# Antibody variants against YjbR

The target is the YjbR protein from Nocardiaceae: MAKYKEVLEYGTKQYADVFSLLAANGFQASFTQTGGMCAAIELCIDEERFALITEDDGPLEWERFEHHGWAVGVYNKADTSDAVILETVPDASPTALVTLLVSVRTLLAQTQSG

The starting antibody Fv, with heavy (H:) and light (L:) chains each numbered sequentially: VH: QVQLQESGPGLVKPSETLSLTCTVSGFTGKVPVIHWVRQAPGKGLEWLGVIMPLSYVQYNTPFTSRLTISVDTSKNQFSLKLSSVTAADTAVYYCARTIRGRLSHWGQGTLVTVSS VL: EIVLTQSPDFQSVTPKEKVTITCRASQSVNKYLHWYQQKPDQSPKLLIKHATTLESGIPSRFSGSGSGTDFTLTINSLEAEDAATYYCQQYKEVPVTFGQGTKLEIK

All structures and outcomes here are computed predictions about the interface, not measurements.

## The CDR3 loops and CDR-H2

Q: What does L:Lys92Gln do in CDR-L3?

A: Predicted binding is about the same, so the starting design remains the baseline. Lysine only grazes target Thr34 and Gly35, and glutamine is just as loosely engaged with Thr34 and Cys38. Contacts come and go elsewhere, but the positive charge here seems to contribute little.

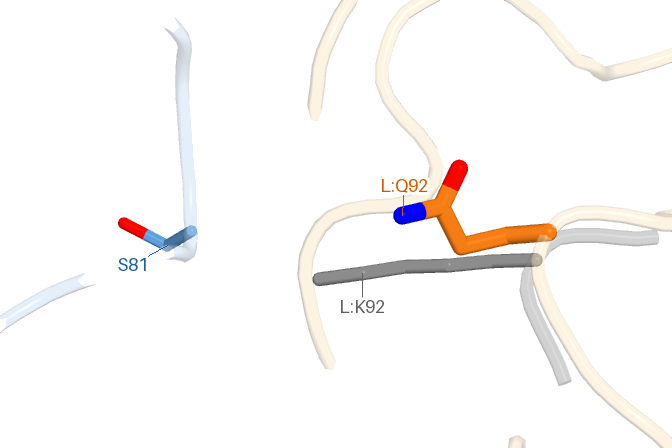
L:Lys92Gln is shown with the old side chain in gray, the new one in orange and target Ser81 in blue. In every panel, a dashed line is a polar contact in that particular model; the description keeps to bonds found in a majority of the models.

Q: How does the double mutant H:Arg102Lys + L:Tyr91Ala fare?

A: Predicted affinity falls sharply. In the baseline, H:Arg102 forms a salt bridge with target Asp57, and L:Tyr91 rests against target Pro59. The mutant cannot be placed reliably on the target. Lysine keeps the charge but lacks arginine's broad hydrogen-bonding group, while alanine removes an aromatic ring, so either replacement could be responsible.

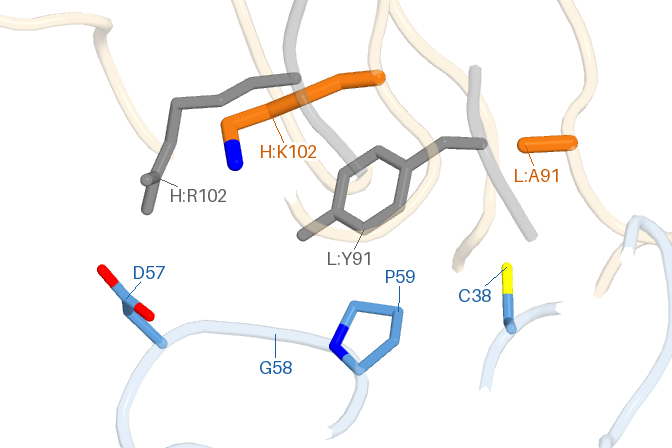
H:Arg102Lys + L:Tyr91Ala is shown with target Cys38, Asp57, Gly58 and Pro59.

Q: What happens with H:Ser55Tyr in CDR-H2?

A: Computed binding goes down. Serine just brushes target Met1, and the tyrosine mutant has no dependable bound arrangement. A bulky ring may fit poorly between H:Leu54 and H:Tyr56, which both lie against the target's N-terminal region.

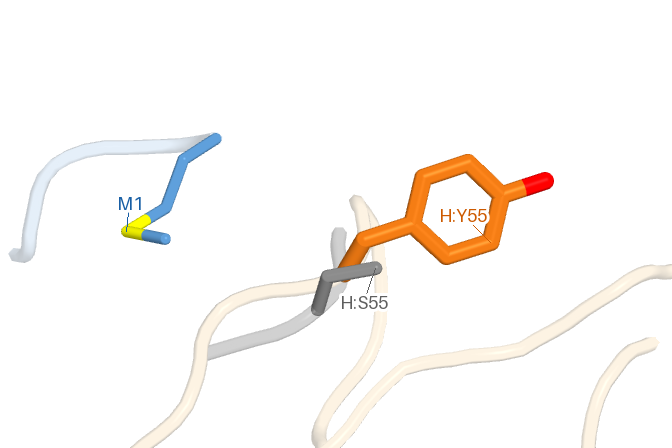
H:Ser55Tyr is shown with target Met1.

## CDR-L1 and target Ser81

Q: What is the effect of L:Ser28Arg?

A: Predicted binding is stronger, and this mutant becomes the baseline. Arginine, like serine, makes only glancing contact with target Ser81, so its own contacts do not explain the gain. Elsewhere, H:Arg102 adds a hydrogen bond to the backbone of target Asp57, while H:Leu54, H:Gln58 and H:Arg100 give up contacts.

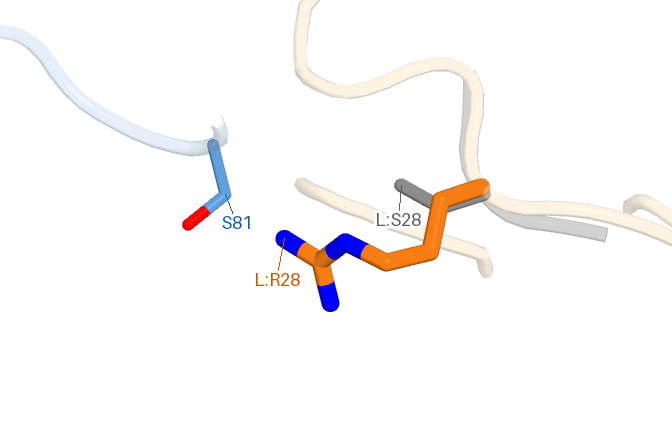
L:Ser28Arg is shown with target Ser81, with the old binder laid onto the new pose.

Q: What about L:Arg28Pro at the same position?

A: The predicted loss is large, so arginine stays. The faint contact with target Ser81 disappears, although H:Leu54 regains a backbone hydrogen bond to target Ala2. Since serine also does much better here, proline's constrained backbone may be distorting CDR-L1.

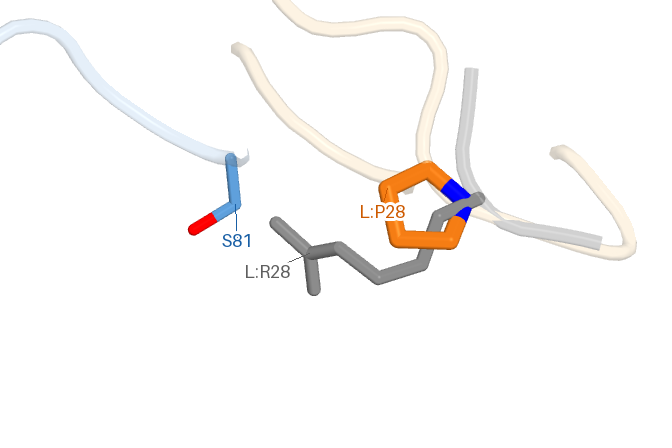
L:Arg28Pro is shown with target Ser81.

## Around target Asp57 and Met37

Q: How does H:Gly101Leu in CDR-H3 affect the design?

A: Predicted affinity falls. Leucine settles against target Pro59, which glycine only skims, but neighboring H:Arg100 loses its packing against target Glu55 and Asp57. The added bulk may nudge that arginine out of place, at a cost that the new contacts do not repay.

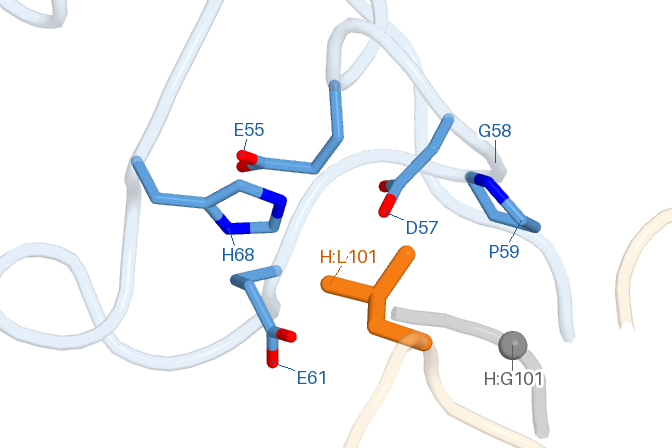
H:Gly101Leu is shown with target Glu55, Asp57, Pro59 and Glu61, with the old binder laid onto the new pose.

Q: What comes of H:Gln58Thr + L:Lys49Tyr?

A: Computed binding holds roughly level, and the baseline is kept. Neither residue at H:58 engages the target consistently. At framework position L:49, a salt bridge to target Asp57 gives way to tyrosine packing against the same residue. That may be an even trade, though the two replacements could also offset each other.

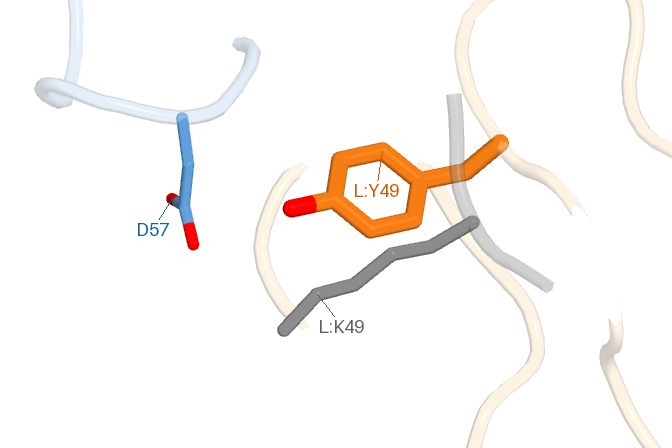
L:Lys49Tyr is shown with target Asp57.

Q: What does H:Met52Ser do in CDR-H2?

A: Predicted binding is much weaker. Methionine lies against target Met37 and Trp62, and with serine no convincing complex emerges. A short polar side chain probably cannot cover the hydrophobic patch that long, flexible methionine reaches.

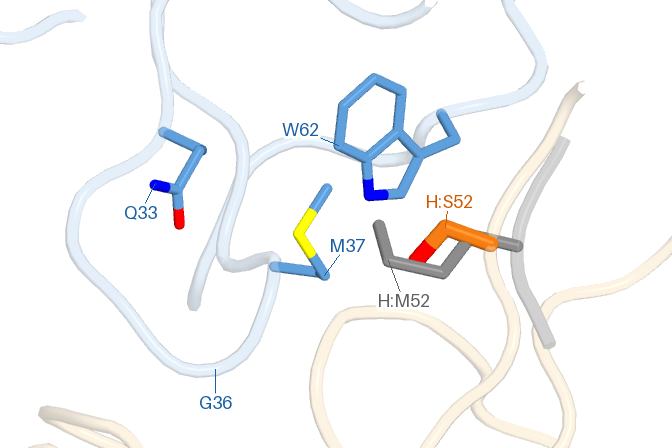
H:Met52Ser is shown with target Gln33, Gly36, Met37 and Trp62.

Q: And H:Gln58Ala, farther along that loop?

A: Computed binding goes down. Neither glutamine nor alanine holds a lasting contact with the target, so the contacts leave this result unexplained.

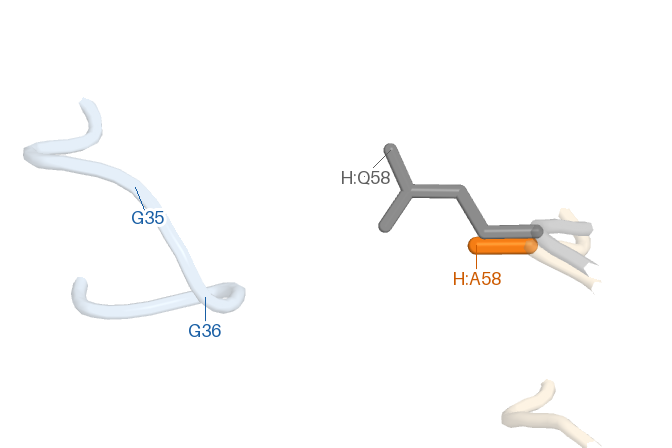
H:Gln58Ala is shown with target Gly35 and Gly36.

## CDR-L1, target Thr34 and the Ser81 loop

Q: How does L:Asn30Asp compare with the baseline?

A: Predicted affinity is essentially unchanged, and asparagine stays. Aspartate turns a light touch on target Ser81 into packing and adds a hydrogen bond to target Thr80. The benefit may be canceled by bringing negative charge toward a loop that already carries Asp82.

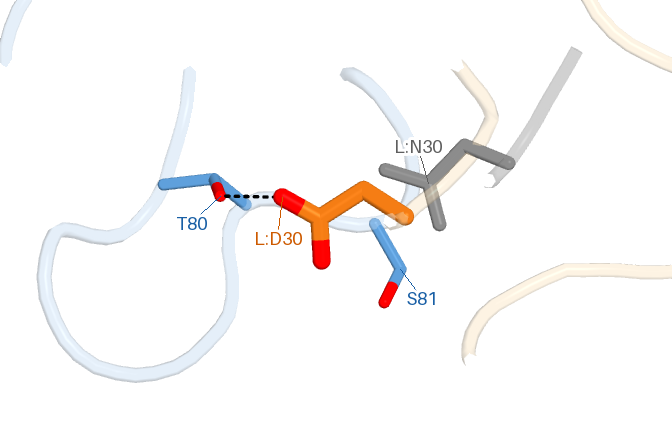
L:Asn30Asp is shown with target Thr80 and Ser81.

Q: What follows from L:Tyr32Lys?

A: The predicted gain is large, and L:Lys32 joins L:Arg28 in the baseline. Tyrosine has no persistent target contact, and lysine itself only grazes target Thr34. Around it, however, L:Arg28 gains a salt bridge to target Asp82, L:Asn30 hydrogen bonds to the backbone of target Ser81, and L:Glu93 meets target Gly35. The bridge from L:Lys49 to target Asp57 is lost. A flexible, positive side chain may let the light chain seat better on this acidic surface.

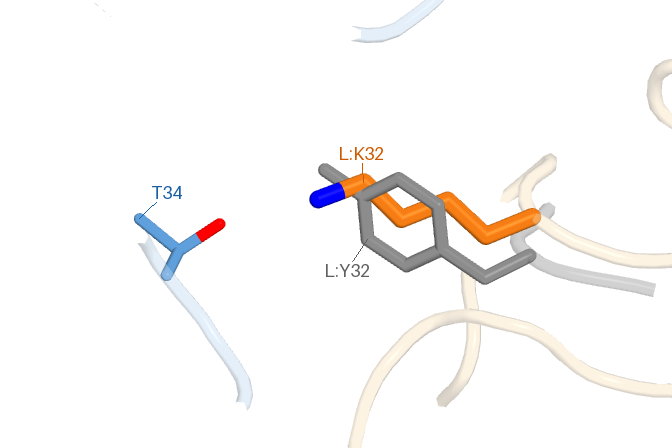
L:Tyr32Lys is shown with target Thr34.

Q: On this baseline, what does L:Asn30Phe do?

A: Computed binding goes down steeply. Phenylalanine leans on target Ser81 but cannot keep asparagine's hydrogen bond to its backbone, and H:His35 loses contact with target Met37. Together with the tolerated aspartate, this suggests that the site suits a small polar residue.

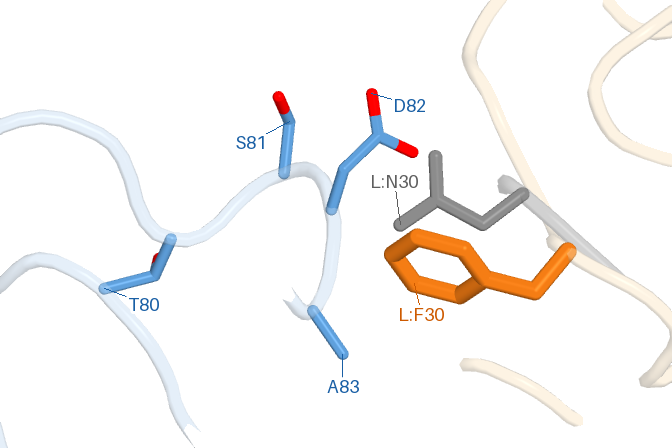
L:Asn30Phe is shown with target Thr80, Ser81, Asp82 and Ala83.

## CDR-H3 and the acidic loop

Q: What is the result of H:Arg100Ser + H:Gly101Pro?

A: Predicted binding is far weaker. H:Arg100 forms salt bridges with target Asp57 and Glu61 and lies along Glu55 and His68, whereas serine offers only a hydrogen bond to Glu61. Proline sits more closely against target Pro59 than glycine does, but H:Arg102 loses its bond to the Asp57 backbone and CDR-L1 loses polar contacts. Both the missing charge and a stiffer loop are plausible causes.

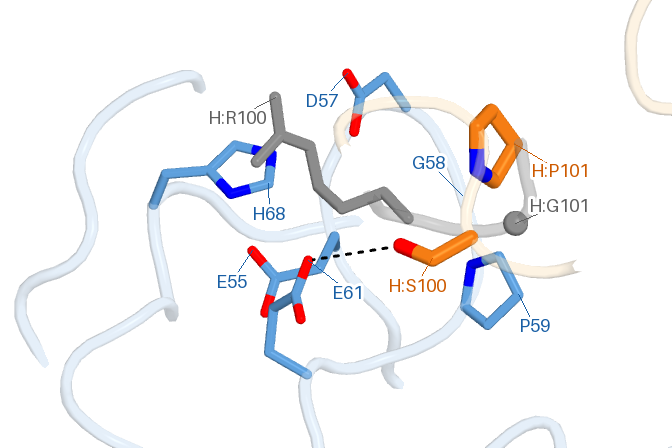
H:Arg100Ser + H:Gly101Pro is shown with target Glu55, Asp57, Pro59, Glu61 and His68.

## CDR-L3 and the heavy-chain loops

Q: How does L:Lys92Arg fare?

A: Predicted affinity hardly moves, so lysine is retained. Lysine skims target Thr34 and Gly35, while arginine skims Gly35, Thr80 and Ser81. As with glutamine earlier, the side chain here appears to matter little.

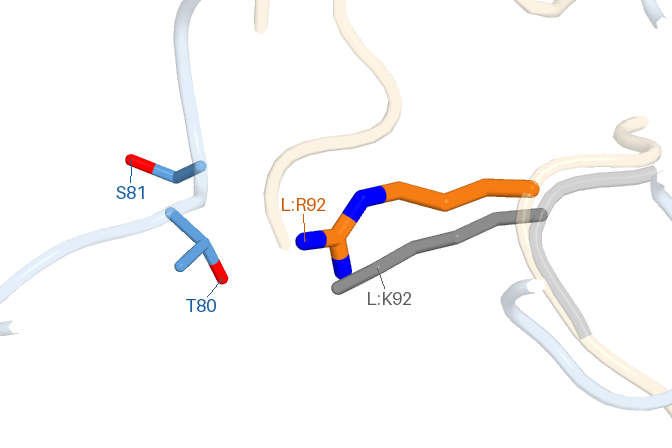
L:Lys92Arg is shown with target Thr80 and Ser81.

Q: What happens with H:Phe27Tyr + L:Tyr91His?

A: The pair brings a large predicted loss. In CDR-H1, tyrosine keeps phenylalanine's packing against target Glu66, hydrogen bonds to it and reaches Phe65. Histidine at L:91 holds on to target Cys38 but loses Pro59, and L:Val94 loses its contacts with target Gly35 and Met37. A disturbed CDR-L3 is a reasonable suspect, although neither replacement is tested alone.

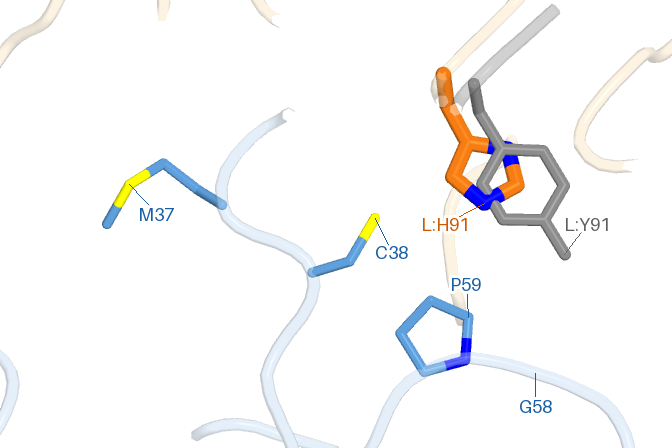
L:Tyr91His is shown with target Met37, Cys38, Gly58 and Pro59.

Q: What is the effect of H:Gln58Val + L:Val96Trp?

A: Predicted affinity rises, and both replacements enter the baseline. H:Gln58 only brushes target Gly36, whereas valine nestles against Met37. At L:96, valine's contact with Met37 is exchanged for a hydrogen bond from tryptophan to the Gly36 backbone. H:Tyr56 gains packing against target Ala2 and Met37, and L:Lys49 recovers its bridge to Asp57, while the bridges from H:Arg100 to Glu61 and L:Arg28 to Asp82 are lost. The pair may fit the target's Met37 loop better, but the credit cannot be divided.

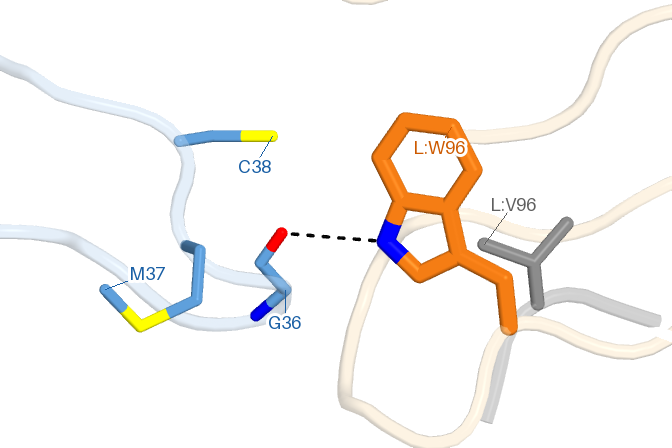
L:Val96Trp is shown with target Gly36, Met37 and Cys38.

## The interface as a whole

The best design carries L:Ser28Arg + L:Tyr32Lys + H:Gln58Val + L:Val96Trp, and its predicted binding is far stronger than that of the start.

Its sequence is: VH: QVQLQESGPGLVKPSETLSLTCTVSGFTGKVPVIHWVRQAPGKGLEWLGVIMPLSYVVYNTPFTSRLTISVDTSKNQFSLKLSSVTAADTAVYYCARTIRGRLSHWGQGTLVTVSS VL: EIVLTQSPDFQSVTPKEKVTITCRASQRVNKKLHWYQQKPDQSPKLLIKHATTLESGIPSRFSGSGSGTDFTLTINSLEAEDAATYYCQQYKEVPWTFGQGTKLEIK

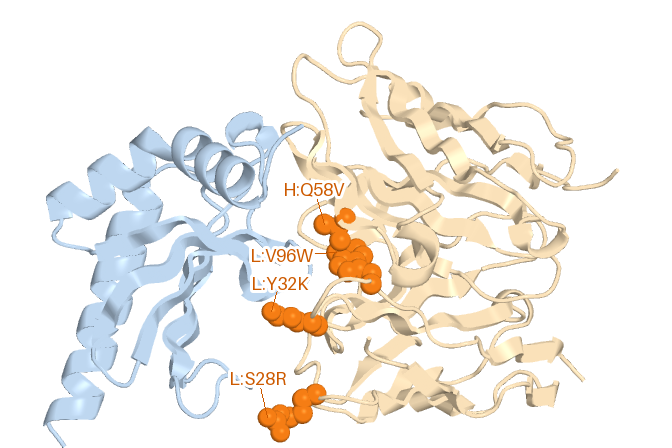
The whole complex shows the target in pale blue and the binder in pale orange, with side chains that differ from the start as orange spheres.

The predictions favor hydrophobic and aromatic side chains in CDR-H2. H:Met52 covers target Met37 and Trp62, H:Tyr56 and H:Val58 also meet Met37, and H:Pro53, H:Leu54 and H:Tyr56 line the target's N-terminal helix.

Opposite the target's acidic residues, they favor positive charge. H:Arg100, H:Arg102 and L:Lys49 converge on Asp57, and H:Arg97 pairs with Glu66. L:Arg28 and L:Lys32 each raise predicted affinity, even though neither has a firm contact in the final model.

The light chain also contributes shape and hydrogen bonds. The modelled interface favors a small polar residue at L:30 beside target Ser81, tyrosine at L:91 against Cys38 and Pro59, and bonds to the Gly36 backbone from L:Trp96 and the main chain of L:Lys92.

The predictions argue against proline at L:28, bulky residues at L:30, H:55 or H:101, and trimming H:52 to serine or H:58 to alanine. They also disfavor replacing H:Arg100, H:Arg102 or L:Tyr91, though that evidence comes only from double mutants. On this target, an added contact appears to be worth little if it unsettles these anchors.